# Changes to a nanobody against TsaE

The target is the tRNA threonylcarbamoyladenosine biosynthesis protein TsaE from Gammaproteobacteria.

Target sequence: MLTNSLYLDDEAATLEFGKVLAKATFQNPASSVASAAAESGIPSVGGVIHLHGDLGAGKTSLTRGLMRGYGYEGAVKSPTYTLVEPYEFKYCNIYHFDLYRLSDPEEVEYLGTDDYFAASNLCIFEWAERGSNIIPPADLRINIELEGTGRRLSCQSLSEKGELIAKRLWN

Starting nanobody, numbered sequentially rather than by an antibody scheme: EVQLVESGGGLVQPGRSLTLSCAASGFTFSIYRMGWYRQAPGKQRELVAAIYAESPKYADSVKGRFTISRDNAKNSIYLQMNSLRPEDTALYYCAARSLLSGEFYWGQGTQVTVSS

In silico complex, binder last:
């Protein structure tokens, strides 16, 4: 179980780290972010990432960087009211969840969660603690906290897949 | 434009200490792998110490004697070199490596000479 942290100076640094995280989830670690952008995606190892942090900590900025790493150039906003926003790529899907307004765990089940949690897909949960009994356990837990004028990002691997991704991310 | 500027080199006696500094600009400092490399005359450039986030790594020949550190507020890394030996004599380079492209960027180097 690996725990690592780093300081992120600003939103641009958070977005850039999101791209590094995306690259760590590529099936082929030699593949580049530029190649993923040119091909509208690249095969993923998949996984479940839980994002923790207060409102405005940078969870959505990190997620936006991850989407950029897979070649998506559009707007990335947290799906606070819709619970999930799908991002479909040539070789995988990425699902962005926001559970802030979750009042009934069955709301997550109505979304057809088995399809979202297929092994090749990435699932990114903001406010994961609100669905802790229903959503899949994390492969990676990421916490983003204010530190000075920037942020402290910490990352904890919680599975064999999480350890694979974390080793690529931190080494 | 990426710039790395080393300082702190000099002539010191064996057993003494020296601190090298490297000021960086032109990239997102906190997410680059930063390091110190050295090159003695007639030898290949070799890794001395590297740091990514808060995780340092050291060459076996310097473990326990050298410490790399990072100050994100000043966009700087440092190399504290204790118990210096004549074989530590080299031109010391600051390096930054992009995690996205793998590309290295190098400073001009600062000379460290350990001699009695």
């Amino acid at each position: 179980m690996l725990t690592n942290s780093l300081y992120l100076d600003d939103e641009a640094a958070t977005l850039e780290f999101g791209k590094v995280l995306a690259k760590a989830t590529f099936q082929n670690p030699a593949s580049s972010v530029a190649s993923a952008a040119a091909e509208s995606g690249i095969p993923s190892v998949g996984g479940v990432i839980h994002l923790h942090g207060d409102l405005g900590a940078g969870k959505t900025s990190l997620t936006r960087g991850l989407m950029r790493g897979y070649g998506y150039e559009g707007a990335v906003k947290s799906p606070t009211y819709t619970l999930v926003e799908p991002y479909e790529f040539k070789y995988c899907n990425i699902y962005h969840f926001d559970l802030y307004r979750l009042s009934d765990p069955e709301e997550v089940e109505y979304l057809g969660t088995d399809d979202y949690f297929a092994a090749s897909n990435l699932c990114i949960f903001e406010w994961a603690e609100r669905g802790s009994n229903i959503i899949p356990p994390a492969d990676l837990r990421i916490n983003i906290e204010l530190e000075g004028t920037g942020r402290r990002l910490s990352c904890q691997s919680l599975s064999e897949k999480g350890e694979l991704i974390a080793k690529r991310l931190w080494n | 434009e990426v710039q790395l500027v080393e300082s702190g080199g000099g002539l010191v006696q064996p057993g003494r200490s020296l601190t090298l500094s490297c000021a960086a600009s032109g990239f997102t400092f906190s997410i680059y792998r930063m390091g110190w490399y050295r090159q003695a005359p007639g030898k290949q450039r070799e890794l001395v110490a590297a740091i990514y986030a808060e995780s340092p790594k050291y060459a076996d020949s310097v473990k326990g004697r050298f410490t790399i550190s990072r100050d994100n507020a000043k966009n700087s890394i440092y190399l504290q070199m204790n118990s210096l030996r004549p074989e530590d004599t080299a031109l010391y380079y600051c390096a930054a490596r992009s995690l996205l492209s793998g590309e290295f960027y190098w400073g001009q180097g600062t000379q460290v000479t350990v001699s009695s």

All structures and effects on binding described here are computed, not measured.

1. The first mutant changes Ala53 to Ile in the binder's CDR2, where the alanine rests against target Leu6 and Trp170. It is a far poorer predicted binder than the starting design, which remains the running best. No reliable bound structure emerges, possibly because a branched side chain cannot fit where a methyl group sat.

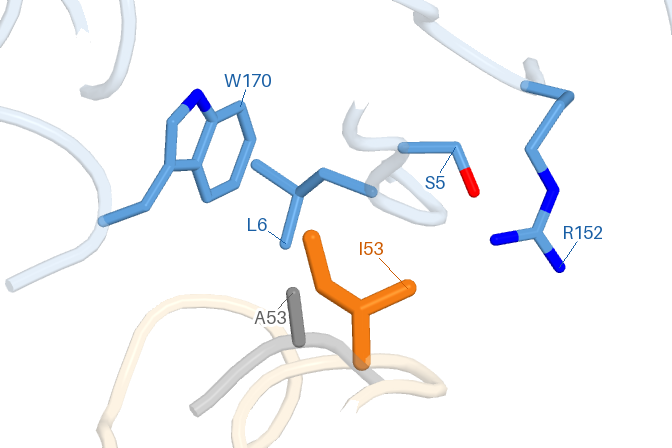
Ala53 to Ile, with the old side chain in gray, the new one in orange and target Ser5, Leu6, Arg152 and Trp170 in blue. Here and below, any dashes link polar atoms that lie close in one sampled model; the description keeps to bonds found in a majority of the models.

2. Leu100 to Tyr replaces a CDR3 residue that lies against target Lys19 and Val20. The mutant is expected to be a stronger binder and becomes the running best. Tyr100 touches target Lys19, Lys23 and Gly69 and hydrogen-bonds to the Gly69 backbone. The binder backbone at positions 99 and 100 also bonds to Lys23, and binder Ile31 gains contact with target Leu6. The longer, polar-tipped side chain probably helps by reaching a partner that leucine cannot use.

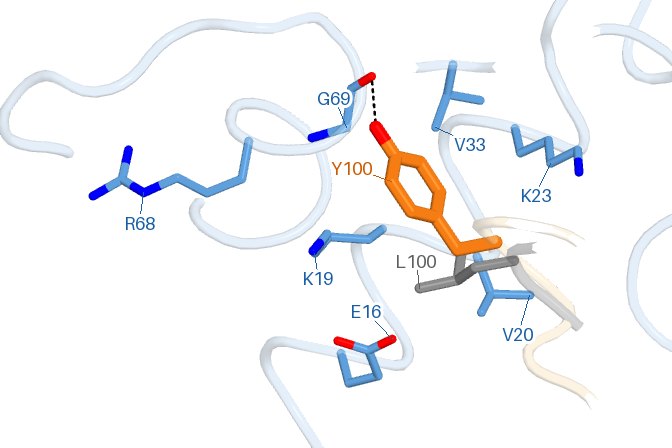
Leu100 to Tyr, beside target Lys19, Val20, Lys23 and Gly69.

3. In CDR1, Ser30 to Ile changes a residue that hydrogen-bonds to the backbone of target Tyr7. This is a much poorer predicted binder than the running best. Its placement on the target is uncertain, plausibly because isoleucine adds bulk and has no polar group to make that bond.

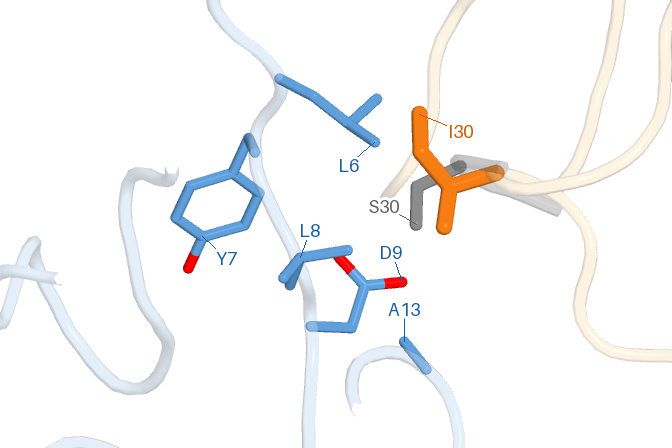
Ser30 to Ile, near target Leu6, Tyr7 and Asp9.

4. Glu54 to Asp shortens the CDR2 side chain that forms a salt bridge with target Arg152. Predicted binding is about the same, and Glu54 stays. Aspartate makes the same bridge, suggesting that either length brings the charge close enough.

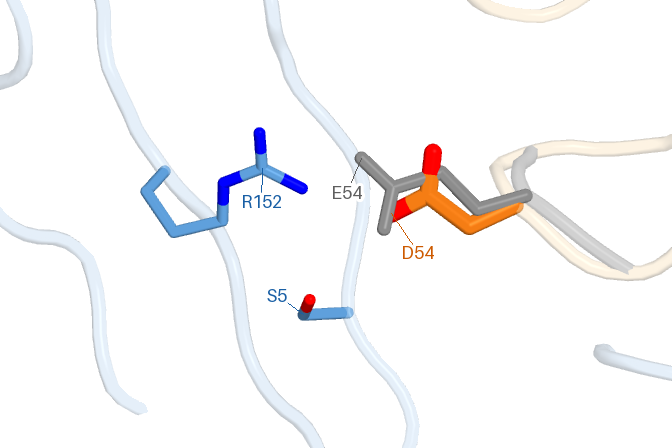
Glu54 to Asp, with target Ser5 and Arg152.

5. Ile31 to Asn alters a CDR1 residue nestled against target Leu6, Glu16 and Phe17. The result is expected to be a far weaker binder and is set aside. It has no dependable bound structure. A polar amide is probably a poor match for this largely nonpolar patch.

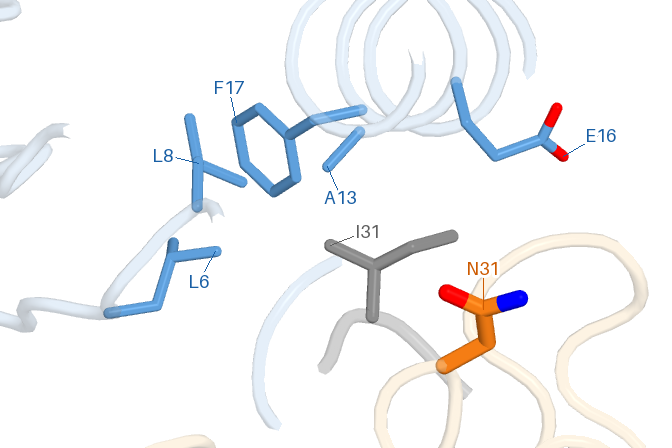
Ile31 to Asn, among target Leu6, Ala13, Glu16 and Phe17.

6. Ser30 to Tyr puts an aromatic ring in place of the serine bonded to the target's Tyr7 backbone. The mutant is a far poorer predicted binder, so Ser30 stays. Tyr30 leans on target Leu6, Tyr7 and Asp9, but the hydrogen bond is gone, probably because its hydroxyl sits too far out.

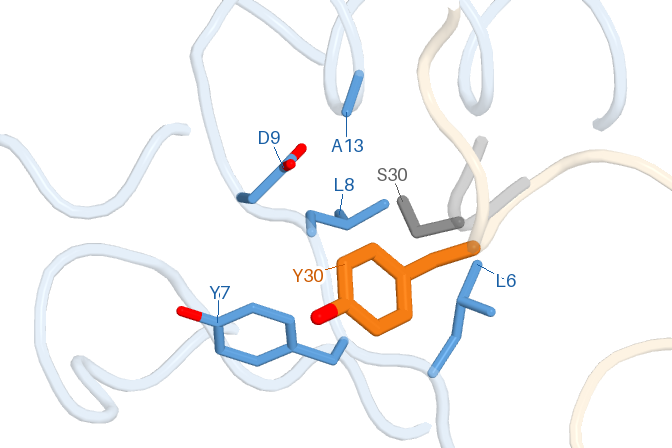
Ser30 to Tyr, alongside target Leu6, Tyr7 and Asp9.

7. Tyr52 to Trp enlarges a CDR2 ring that lies against target Trp170. This gives a better predicted binder and a new running best. Trp52 keeps that contact and hydrogen-bonds to the backbone of target Leu169, while binder Ile31 loses touch with target Leu6. Tyrosine makes the Leu169 bond in the starting design but not after the change at position 100, so the indole may hold it more steadily while offering a broader surface.

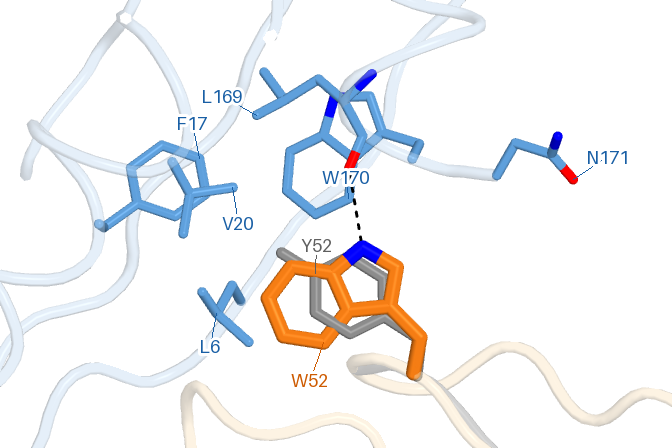
Tyr52 to Trp, with target Leu6, Phe17, Leu169 and Trp170.

8. Ile31 to Val trims a carbon from a residue whose main contact is now target Glu16. The mutant is expected to be a stronger binder and takes over as the running best. Val31 fits against Ala13, Glu16 and Phe17 on the target helix, and binder Thr28 picks up target Ala12. The smaller hydrophobic group may let CDR1 settle closer.

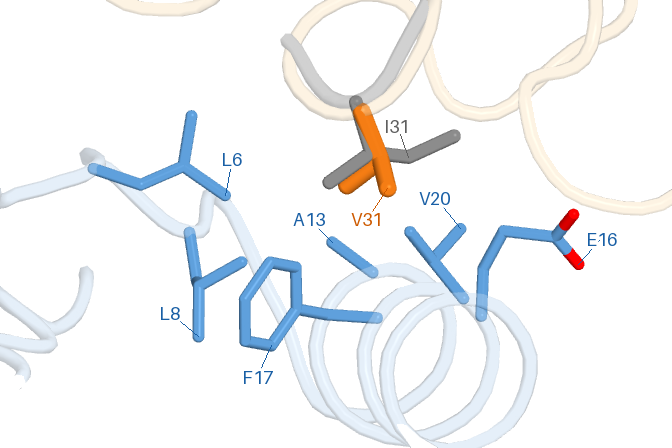
Ile31 to Val, beside target Ala13, Glu16 and Phe17.

9. Val31 to Thr swaps a methyl for a hydroxyl at the contact with target Ala13, Glu16 and Phe17. A much weaker binder is expected, and Val31 is kept. The complex cannot be modelled with confidence. Since the two side chains are nearly the same shape, the cost of burying a polar group is the likely cause.

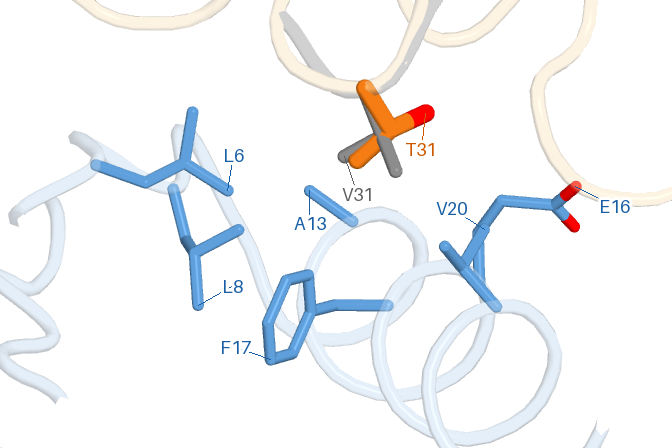
Val31 to Thr, near target Ala13, Glu16 and Phe17.

10. Arg33 to His changes a CDR1 residue that hydrogen-bonds to the backbone of Asn171, the target's last residue. The mutant is about as good a predicted binder as the running best, which stands. His33 finds no lasting partner, binder Trp52 loses target Phe17, and binder Ala53 loses target Trp170. The contacts do not explain why these losses cost so little.

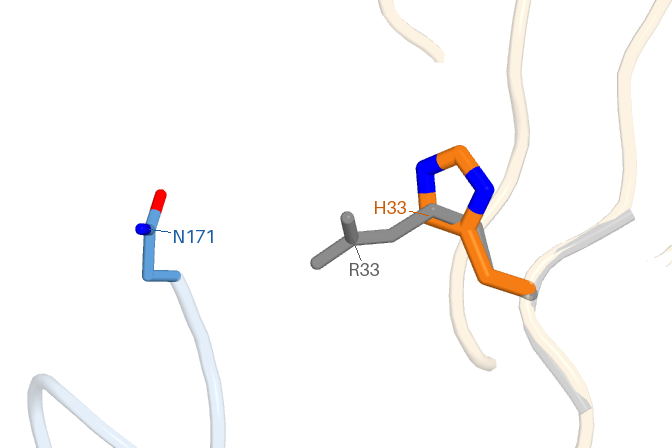
Arg33 to His, with target Asn171.

11. Ala53 to Thr adds a hydroxyl and a methyl to the side chain touching target Leu6 and Trp170. This is a poorer predicted binder and is not carried forward. Thr53 retains only Trp170, and its neighbors suffer too: Trp52 loses its bond to target Leu169, and Glu54 its bridge to target Arg152. The extra bulk probably nudges CDR2 out of position.

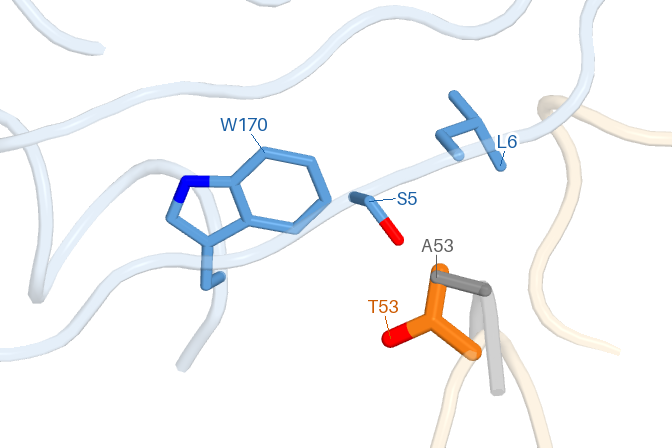
Ala53 to Thr, beside target Ser5, Leu6 and Trp170.

12. Ala53 to Gly takes the methyl group away from target Leu6 and Trp170. The mutant is expected to be a far weaker binder, so Ala53 remains. Gly53 only grazes Leu6, and binder Val31 loses contact with target Phe17. Glycine likely leaves a gap and makes the loop more flexible.

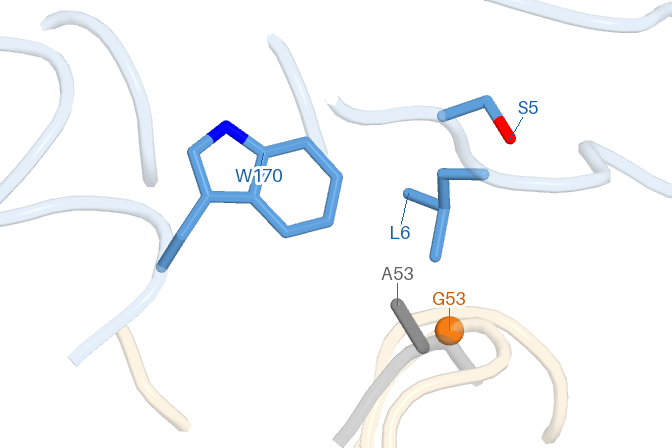
Ala53 to Gly, near target Ser5, Leu6 and Trp170.

13. Glu54 to Asp comes up again at the salt bridge with target Arg152, now in a binder carrying Trp52 and Val31. Expected binding is essentially unchanged, and the running best keeps Glu54. The bridge again survives, so this site appears to accept either acid.

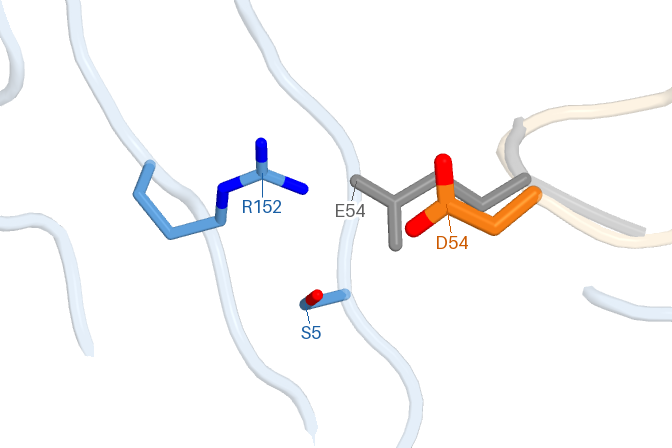
Glu54 to Asp, alongside target Ser5 and Arg152.

14. Tyr100 to Leu restores the starting residue where tyrosine touches target Lys19, Lys23, Val33 and Gly69 and bonds to the Gly69 backbone. Against the running best, it is a far poorer predicted binder and is dropped. Leu100 touches target Lys19 and Val20 and keeps its own backbone bond to Lys23, but has none to Gly69. Binder Thr28, Ser30 and Trp52 also lose their links to target Ala12, Tyr7 and Phe17, respectively, suggesting that tyrosine helps seat the whole nanobody.

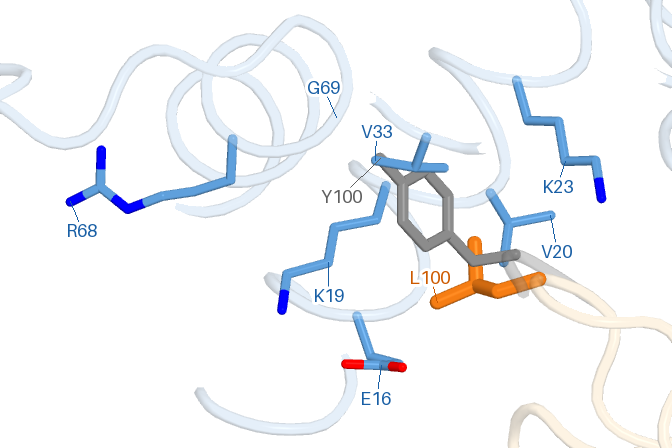
Tyr100 to Leu, with target Lys19, Val20, Lys23, Val33 and Gly69.

15. Ser30 to Arg brings a positive charge to a position that now hydrogen-bonds to both the Tyr7 backbone and Asp9 of the target. It is expected to be a much weaker binder, and Ser30 is retained. Arg30 touches both residues and forms a salt bridge with Asp9, but lacks the backbone bond. Binder Thr28 loses target Ala12, and Val31 loses target Ala13 and Phe17. The long side chain seems to displace CDR1 at a cost the bridge cannot repay.

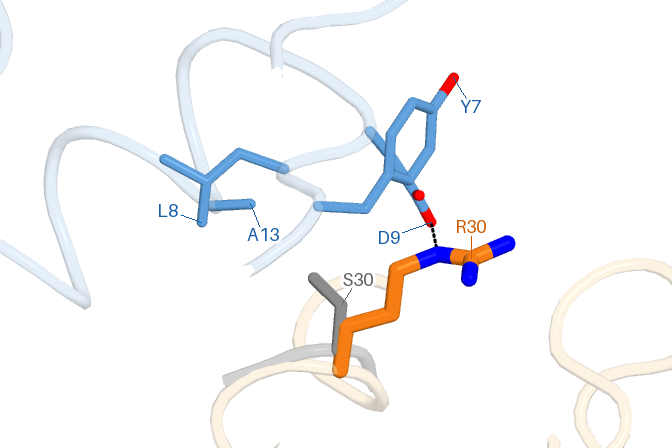
Ser30 to Arg, beside target Tyr7, Asp9 and Ala13.

16. Ser30 to Asn substitutes an amide for the hydroxyl at the same bonds to target Tyr7 and Asp9. The mutant is a comparable predicted binder, leaving the running best as it is. Asn30 makes both hydrogen bonds, probably because it is compact and polar, like serine.

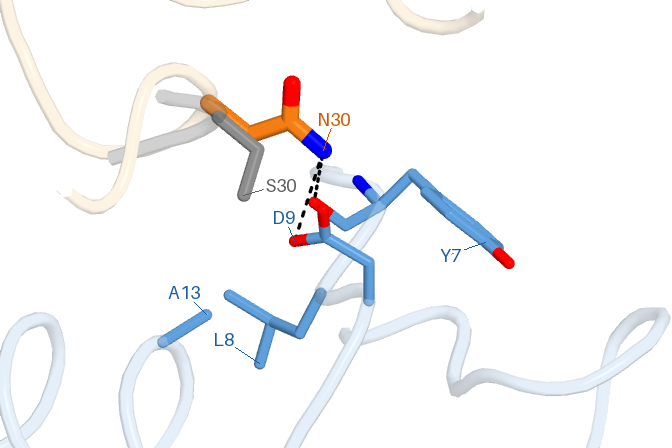
Ser30 to Asn, near target Tyr7 and Asp9.

17. Arg33 to Asn puts a shorter, neutral residue in place of the arginine bonded to the target's Asn171 backbone. Predicted binding hardly moves, and Arg33 stays. Asn33 has no persistent contact with the target, and binder Trp52 loses target Phe17. As with histidine, the bond to the chain end appears to contribute little.

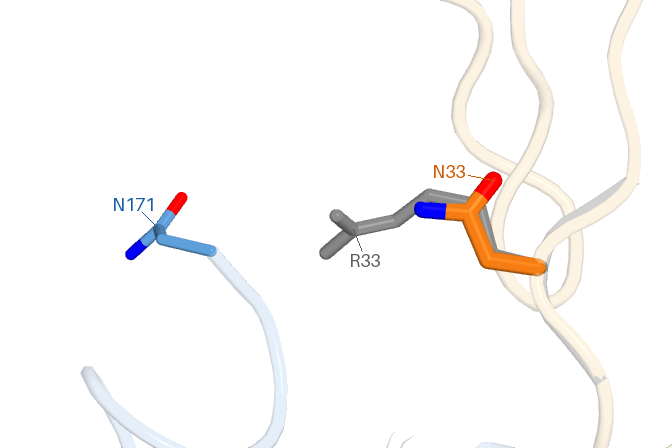
Arg33 to Asn, with target Asn171.

18. Tyr32 to Glu changes a CDR1 residue that only brushes target Glu16. The mutant is a far poorer predicted binder and is not kept. No trustworthy bound structure is found, and so light a contact does not explain the drop. The new charge may repel Glu16, or the ring may support the shape of the binder's loops.

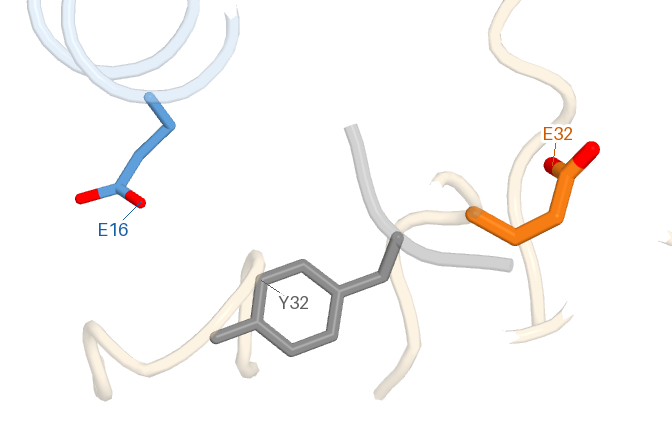
Tyr32 to Glu, beside target Glu16.

The best design overall is mutant 8, which combines Leu100 to Tyr, Tyr52 to Trp and Ile31 to Val. It is a far better predicted binder than the starting nanobody, and its interface is modelled with confidence.

Final sequence: EVQLVESGGGLVQPGRSLTLSCAASGFTFSVYRMGWYRQAPGKQRELVAAIWAESPKYADSVKGRFTISRDNAKNSIYLQMNSLRPEDTALYYCAARSLYSGEFYWGQGTQVTVSS

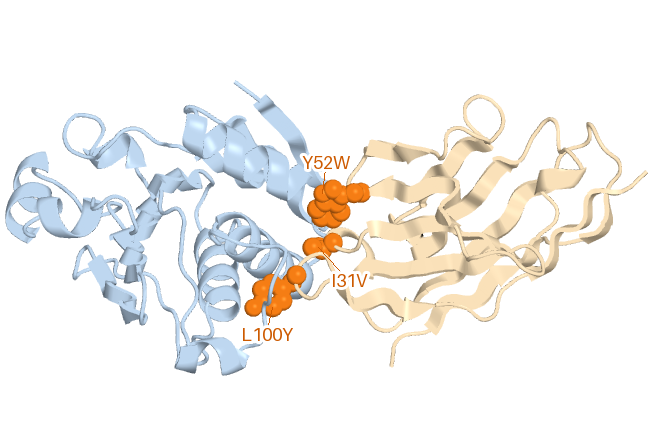
The final complex, with the target in pale blue, the binder in pale orange and the side chains that differ from the start as orange spheres.

Against this face of TsaE, the predictions favor compact residues at binder positions 30, 31 and 53, together with large aromatics at 52 and 100. Position 30 suits a short hydrogen-bonding side chain, Ser or Asn, for the target's Tyr7 backbone and Asp9. Position 31 needs a hydrophobic one, preferably Val, against target Ala13, Glu16 and Phe17. At 53, Ala is the best fit tried against target Leu6 and Trp170. Both aromatics pair broad contact with a hydrogen bond to the target backbone, Trp52 at Leu169 and Tyr100 at Gly69.

Either Glu or Asp at 54 pairs with target Arg152, and position 33 tolerates His or Asn in place of Arg. The predictions argue against bulky or nonpolar residues at 30, polar ones at 31, Glu in place of Tyr32, enlarging or removing the side chain at 53, and a return to Leu at 100.